Side-chain swaps in a minibinder against ubiquinone biosynthesis O-methyltransferase

The target was ubiquinone biosynthesis O-methyltransferase from Pseudomonas savastanoi pv. phaseolicola.

Target sequence: MSNVDRAEIAKFEALAHRWWDRESEFKPLHDINPLRVNWIDERVGLAGKKVLDVGCGGGILSEAMALRGATVTGIDMGEAPLAVAQLHQLESGVSVEYRQITAEDMAEEMPEQYDVVTCLEMLEHVPDPSSVIRACYRMVKPGGQVFFSTINRNPKAYLFAVVGAEYILNLLPRGTHDFKKFIRPSELGAWSRDAGLQVKDVIGLTYNPLTKHYKLTSDVGVNYMIQTLREA

Starting binder: LFALLFLILMSEDPSPEGKAARKAAKKIMIEYEAENGNPEVYEEFEDDLEMSEDELNERYRRALFGLDDDDRRRR

Modelled complex:
């Protein structure tokens, strides 16, 4: 709307600064991002690809994929994350198209338009993850690939994500995470196959709090990312 | 103390002893959470707590790839 509150603009500008400050509370996103974008790029070759980033947030993955030579569209329903993404791209000069739209509505508009679709850390936040997965299938081209990541519903993931985040990092109020929304590998695998996607590879991510380093791991007991393929 | 158990859970010792220690720490912490106001956590995870981390990881990977019948697999 044309009559935007100056305080709201300043709030979004401050949030954008913090979101992209690699030494802020958003540091984990920045540290993880190279691992994820490298894993994706190794499997698809992002240069020259048309990519959709579902749940793009403040644009960290979207800009990284665009820097690898992809033509990226990022979608999210969050007004504040999208404002962050749009403000940051003015500073970075990295060109990404951002839209406030659901995956399902985007699939109505843009069927089979993308070489690659990413949907990372989003499925556990929606009421019907299988609906989002079907939308991702619809938007990726035949022969294209879809990447998902989420938190495993198991005791180790519960302890790290809920107990660790609430008690050690003081980032979230106690009880903020609903562990029942965490997604078991059997659920994501089955939903992907039902949508027409074939799982091709899987990886986990681990954090060492003593060295403060993240790394990829074959252990998918806390979180996992999958590469899926839509057959031609 | 949860701090000690949490450090054990975060350890990466690949030996059988390290894996057993992490399994034990995980079980103790989940049982504590269940007893102190969140009993549904135990109900959700009770079968998982009895499996080794190698067994769990292999089950997760097979389930993702669709290599087994999920309805007939061990829990």
């Amino acid at each position: 709307m044309s009559n935007v509150d100056r305080a709201e603009i300043a709030k979004f500008e401050a949030l954008a600064h913090r979101w992209w400050d690699r030494e802020s509370e958003f540091k984990p996103l920045h540290d993880i991002n190279p691992l994820r974008v490298n894993w994706i790029d190794e499997r698809v070759g992002l240069a020259g690809k048309k990519v959709l980033d579902v749940g793009c947030g403040g644009g960290i993955l979207s800009e990284a994929m665009a820097l690898r030579g992809a033509t990226v569209t990022g979608i999210d329903m969050g007004e504040a994350p999208l404002a962050v993404a749009q403000l940051h791209q003015l500073e970075s000069g990295v060109s990404v198209e951002y839209r406030q739209i659901t995956a399902e509505d985007m699939a109505e508009e843009m069927p089979e338009q993308y070489d690659v679709v990413t949907c990372l850390e989003m499925l556990e936040h929606v009421p019907d993850p299988s609906s989002v997965i079907r939308a991702c299938y619809r938007m990726v081209k035949p022969g294209g690939q879809v990447f998902f990541s989420t938190i495993n519903r198991n005791p180790k993931a519960y302890l790290f994500a809920v107990v660790g985040a609430e008690y050690i990092l003081n980032l979230l109020p106690r009880g903020t995470h609903d562990f029942k929304k965490f997604i078991r590998p059997s659920e994501l695998g089955a939903w992907s196959r039902d949508a027409g996607l074939q799982v091709k590879d899987v990886i986990g991510l681990t954090y060492n709090p003593l060295t403060k380093h993240y790394k990829l791991t074959s252990d998918v007991g806390v979180n996992y990312m999958i590469q899926t393929l839509r057959e031609a | 103390l949860f701090a000690l158990l949490f450090l054990i859970l975060m350890s990466e010792d690949p030996s059988p002893e390290g894996k057993a220690a992490r399994k034990a720490a995980k079980k103790i912490m989940i049982e504590y959470e269940a007893e102190n106001g969140n009993p549904e956590v135990y109900e959700e995870f009770e079968d998982d707590l009895e499996m080794s981390e190698d067994e769990l990881n292999e089950r997760y990977r097979r389930a993702l790839f669709g290599l087994d019948d999920d309805d007939r697999r061990r829990r």

All structures here were predicted, and each verdict on binding was computed from them rather than measured.

1. Y60W and L64I, both in the binder's fourth helix, were predicted to be tolerated, with no gain over the start. W60 still lay against the target's P185, V220 and G221 but lost the tyrosine's hydrogen bond to N154. I64 stayed in the hydrophobic patch around target residues V202 and I226 and kept its backbone hydrogen bond to R193. Similar coverage probably explained the similar result, and neither swap was kept.

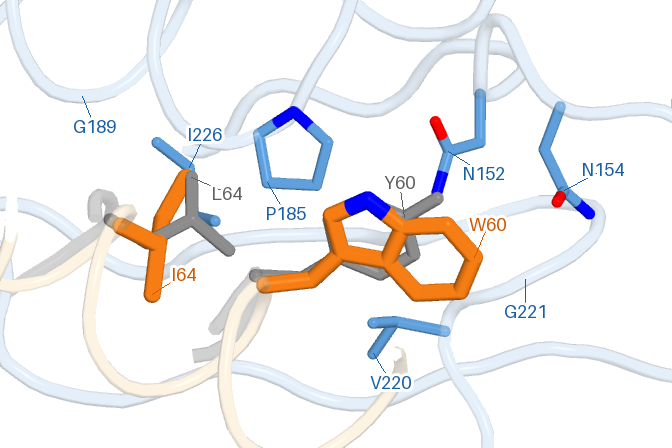
L64I and Y60W near target residues N154, P185, V220 and I226, with old side chains gray, new ones orange and the target's residues blue. Dashes in these pictures mark polar contacts in a single prediction; a bond that most other predictions lack is treated as absent in the text.

2. With F6W, I30M and E44D, computed binding stayed about level. In helix 1, W6 touched the target's V163 instead of F160, G164 and I168, while M30 in helix 2 held on to target residues P155 and L159 but not Y158. In helix 3, the shorter D44 lost the salt bridges to the target's R153 and R184. New contacts elsewhere may have offset these losses, or the bridges may have mattered little. The starting design remained in place.

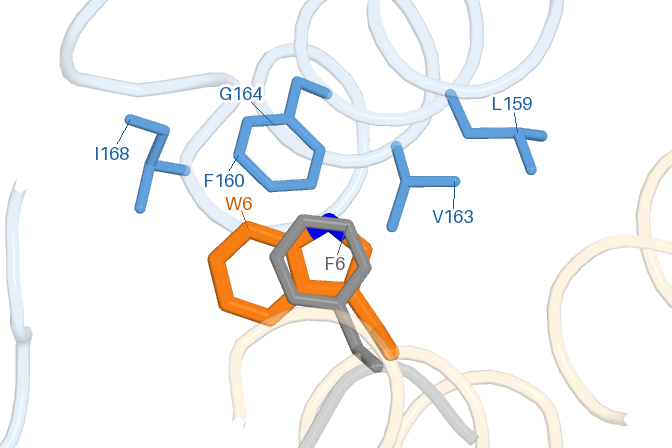
F6W beside the target's F160, V163, G164 and I168.

3. The candidate carrying E44W, F45Y and L64M was predicted to bind about as well as the start and was set aside. W44 made no lasting contact, so the salt bridges were again missing. Y45 stayed against target residues R153 to P155 but left Y158 and F179. M64 kept all the leucine's partners and added the target's V199, suggesting that this patch accepted aliphatic side chains of several shapes.

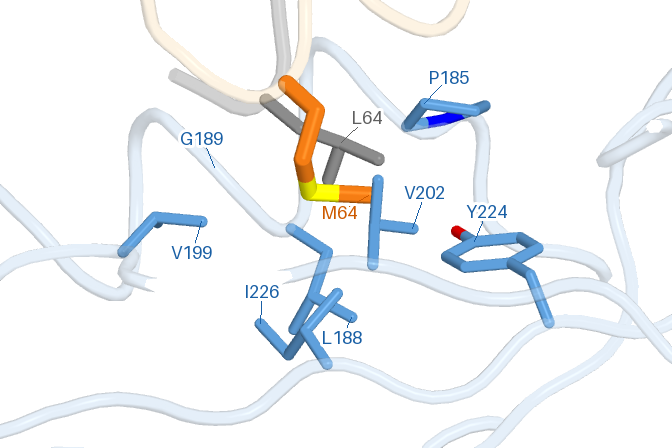
L64M among the target's P185, V199, V202, Y224 and I226.

4. E12D and K26R were predicted to boost binding slightly. In the loop after helix 1, E12 had only grazed the target's T206 and K215, and D12 had no consistent partner. In helix 2, K26 had rested on target residues P155 and K156, whereas R26 merely brushed P155 and L159. These contacts did not explain the gain, but both swaps entered the best design so far.

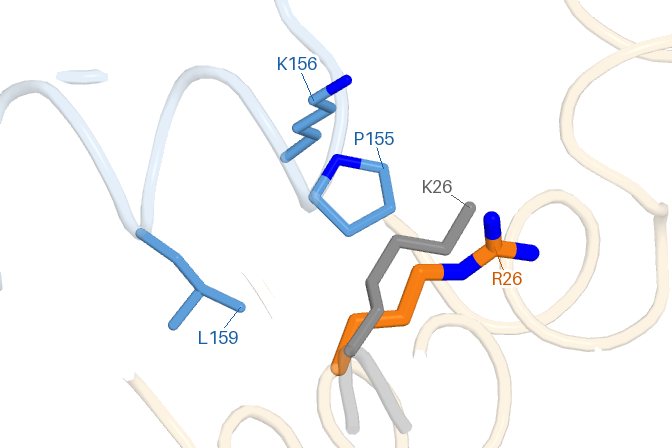
K26R next to the target's P155, K156 and L159.

5. Computed binding went down sharply with L49A and Y60L, and both were dropped. In helix 3, A49 no longer reached the target's P155. L60 lost the hydrogen bond to the target's N154 and only skimmed N152, R184 and P185. Both sites thus gave up packing, a likely cause of the fall, though the candidate could not show which loss cost more.

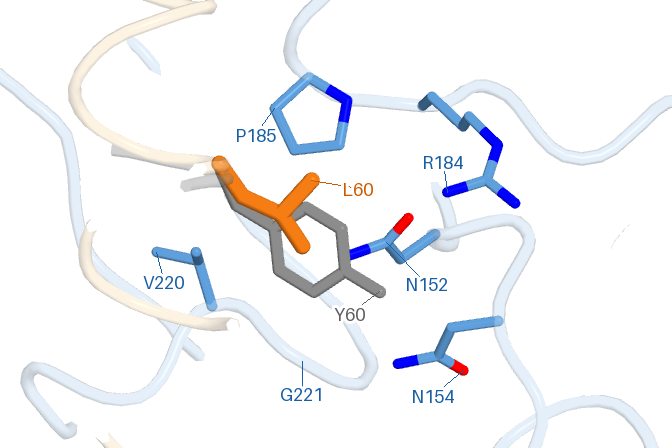
Y60L with target residues N152, N154, R184 and P185.

6. The predicted effect of E33L with E44A was neutral, so neither was retained. In helix 2, L33 could not replace the glutamate's hydrogen bond to the target's Y158 and made only glancing contacts. A44 still touched the target's F179 but formed no salt bridges. Three different replacements of E44 had now passed without a net penalty, suggesting that its charge pairs were dispensable, although each came with other swaps.

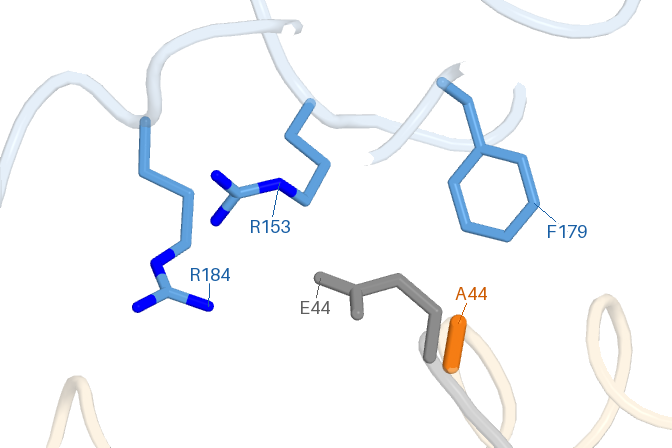
E44A beside the target's R153, F179 and R184.

7. M10I and F45Y were predicted to diminish binding and were discarded. I10 in helix 1 met the target's F160 and P209 just as methionine had, and Y45 kept every partner of F45, from R153 to F179 on the target. The contacts therefore offered no clear explanation. A branched side chain or a partly buried hydroxyl might have fitted less well, but F45Y had also appeared in a neutral candidate.

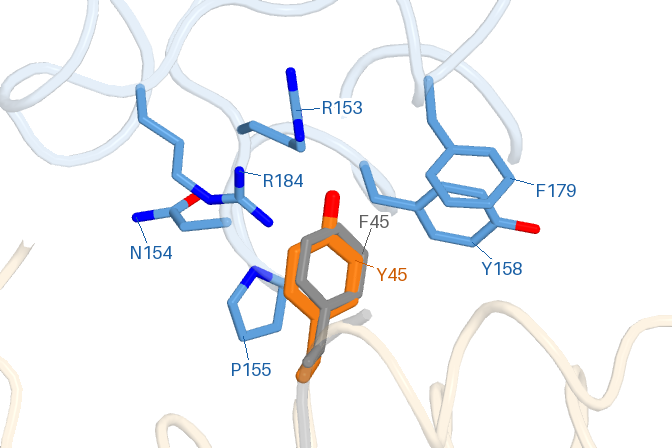
F45Y among the target's R153, N154, P155, Y158 and F179.

8. L7N alone had a slightly positive predicted effect and joined the best design so far. Neither leucine nor asparagine at this helix 1 position held a steady contact with the target. Elsewhere, binder E33 gained a salt bridge to target R174, and binder F6 lost target I168. A polar residue may have suited an exposed site better, but any benefit at the interface looked indirect.

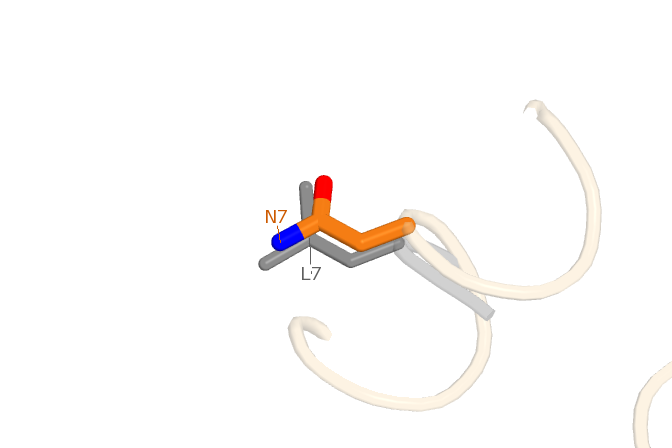
L7N on the binder, with no target residue near enough to draw.

9. V41A and Y60D left computed binding essentially unchanged and were not adopted. In helix 3, A41 kept the target's Y158 but lost F179. D60 hydrogen-bonded to the target's N152 instead of N154 and stayed against P185, while giving up V220. Position 60 apparently did not need an aromatic ring if a polar group could engage one of these asparagines.

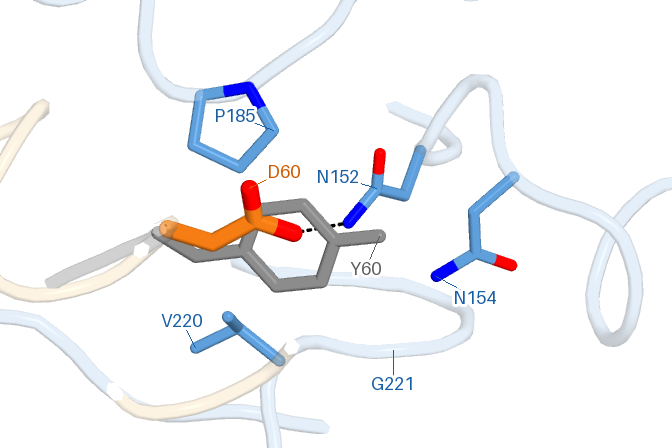
Y60D near the target's N152, N154, P185 and V220.

10. I30M with D70E was predicted to make no real difference. M30 covered the same target residues as isoleucine, namely P155, Y158 and L159, and position 70 in helix 5 had no stable target partner with either acid. Both swaps conserved their chemistry, consistent with the flat result, and the best design so far stood.

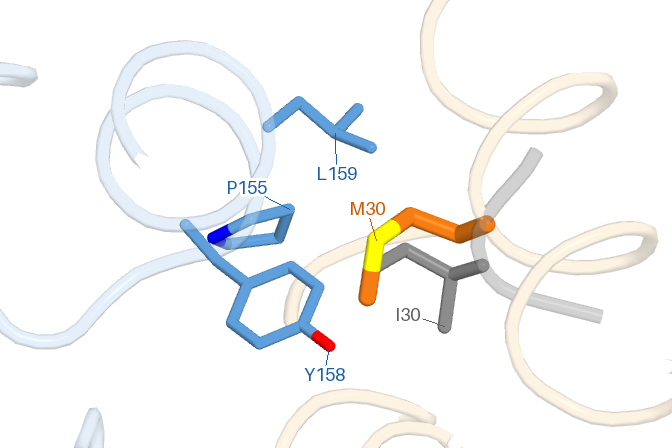
I30M against the target's P155, Y158 and L159.

11. A candidate combining I30M, V41A and A63G was predicted to bind better, and all three were carried forward. M30 and A41 kept their predecessors' partners. In helix 4, G63 lost contact with the target's S186 but preserved the backbone hydrogen bond to R193. Helix 1 also gained contacts, with F6, N7 and M10 reaching target residues P209, L210 and K156 respectively. A63G was the only swap not seen before, but it was not isolated, and the gain may have come from a small joint repositioning.

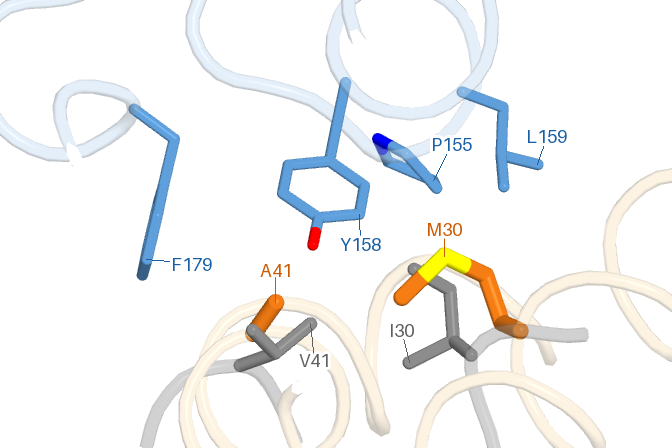
I30M and V41A with the target's P155, Y158, L159 and F179.

12. M30I and E33F were predicted to be damaging, and neither was kept. The restored I30 touched the same residues as M30. F33 lay against the target's Y158, L159 and V162 without the hydrogen bond to Y158, and binder F6 came away from target F160 and P209. Since that bond had been lost without net cost in the E33L candidate, the ring's bulk or the reversal at position 30 seemed a likelier cause.

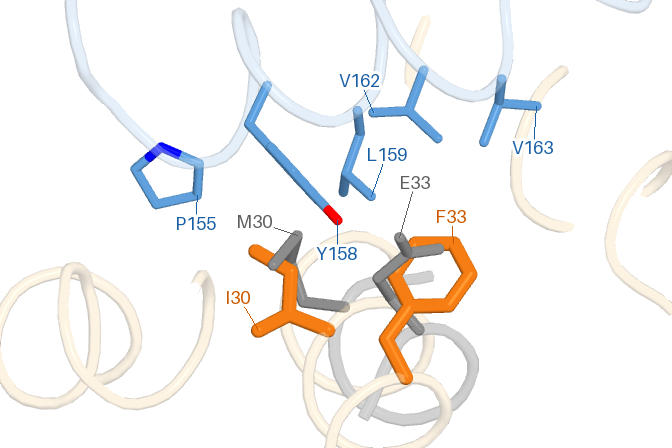
M30I and E33F beside the target's P155, Y158, L159 and V162.

13. With M29W and L49F, the design was predicted to bind far worse, and the pair was rejected. W29 in helix 2 kept the target's L159 and added V163, but F49 lost the target's P155, and helix 1 shed contacts with target F160 and L210. Both steep declines had now involved replacing L49 and losing its contact with the proline. That pointed to a need for leucine's size and shape, although the large tryptophan could also have displaced helix 1.

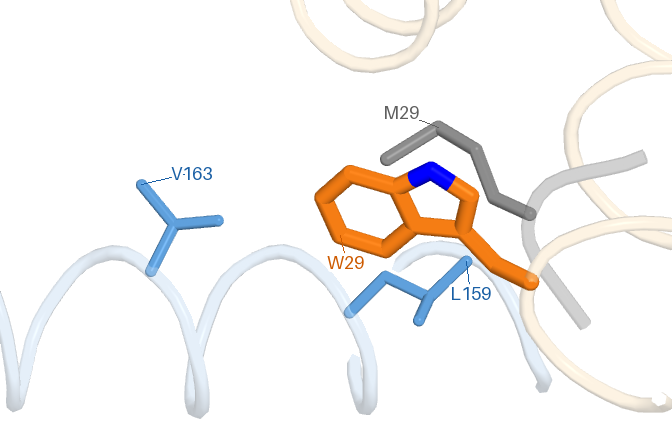
M29W next to the target's L159 and V163.

14. On its own, Y60R was predicted to be tolerated, but it brought no advantage and was left out. R60 preserved the hydrogen bond to the target's N154 and the contact with P185, while placing its positive charge near the target's R184. This supported the idea that position 60 could do without a ring when it still had a polar partner.

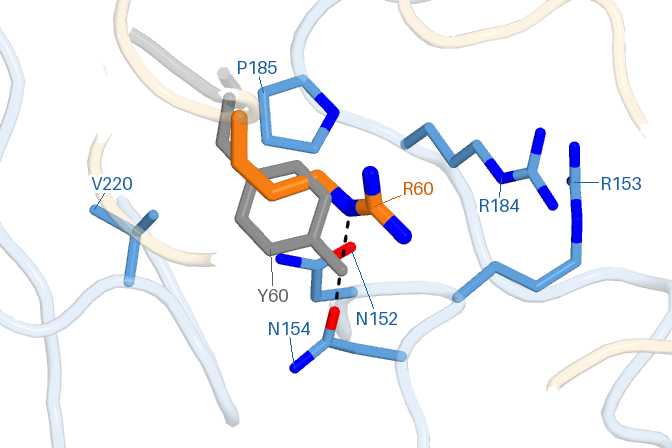
Y60R near the target's N154, R184 and P185.

15. Computed binding went up with F2M and A3K at the start of helix 1, and both passed into the best design so far. F2 had rested on the target's V163, while M2 only grazed V163 and I168. K3 reached the target's I168, which alanine had not, presumably through the hydrocarbon part of its side chain. Binder R26 and E33 also settled against target P155 and V163 respectively, so the benefit may have been spread across the interface.

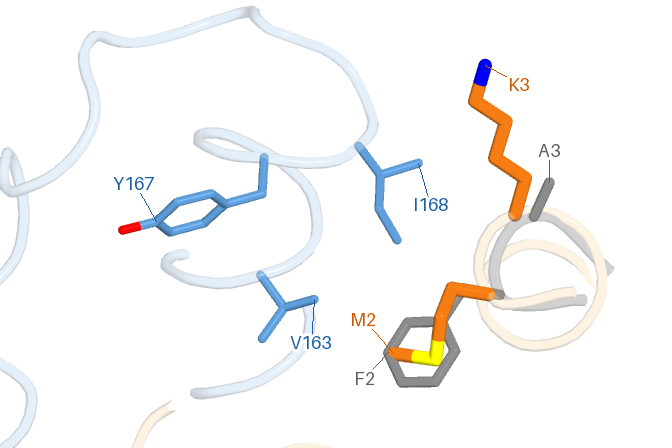
F2M and A3K beside the target's V163, Y167 and I168.

16. E35A and Y60D were predicted to be slightly advantageous, and both were kept. Position 35 in helix 2 had no regular target contact before or after. D60 again traded the hydrogen bond with the target's N154 for one with N152 and retained P185, while binder D48 gained a salt bridge to target R184. An acid may have suited the surroundings of that arginine, but Y60D had earlier been part of a neutral candidate and could not take sole credit.

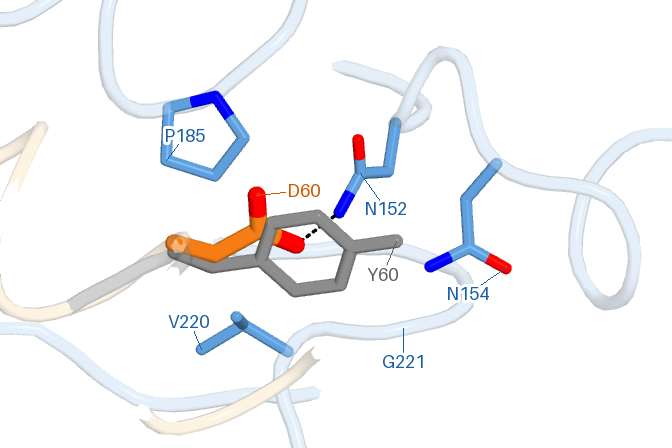
Y60D with target residues N152, N154, P185, V220 and G221.

That last candidate was the best overall and was predicted to bind far better than the start. It carried F2M, A3K, L7N, E12D, K26R, I30M, E35A, V41A, Y60D and A63G.

Final binder: LMKLLFNILMSDDPSPEGKAARKAARKIMMEYEAANGNPEAYEEFEDDLEMSEDELNERDRRGLFGLDDDDRRRR

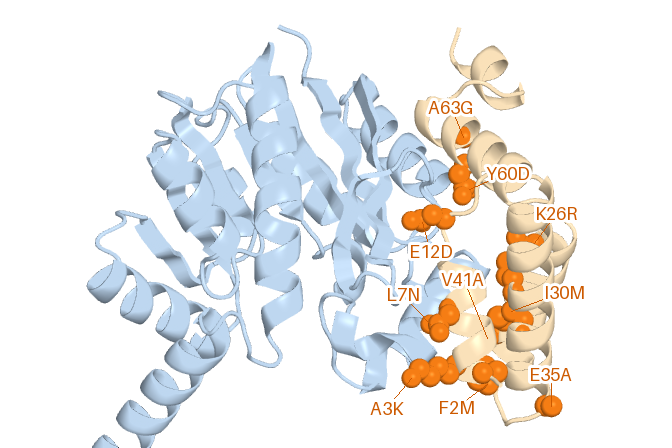
The final complex, with the target pale blue, the binder pale orange and side chains that differ from the start as orange spheres.

Overall, the predictions favored a binder that covered the target's P155, Y158, L159, F160 and F179 with hydrophobic side chains. These were phenylalanine at binder positions 6 and 45, leucine or methionine at 9, 10, 29, 30 and 49, and a small residue at 41. A second patch, around target V199, V202 and I226, took binder F65 and an aliphatic residue at 64, with the backbone at 63 and 64 hydrogen-bonding to target R193.

Polar positions were more forgiving in the predictions. Binder position 60 accepted either a large aromatic or a residue able to hydrogen-bond to target N152 or N154, in each case seated on P185. In the final model, binder acids D12, E40, E44 and D48 paired with target lysines and arginines, and E33 bonded to target Y158, though the bonds from E33 and E44 appeared replaceable.

The predictions disfavored candidates that paired L49A with Y60L, L49F with M29W, E33F with M30I, or M10I with F45Y. As none of these swaps was tested alone, the cautious reading was to keep leucine at 49, keep M10 and F45, and avoid crowding helix 2 with aromatic rings.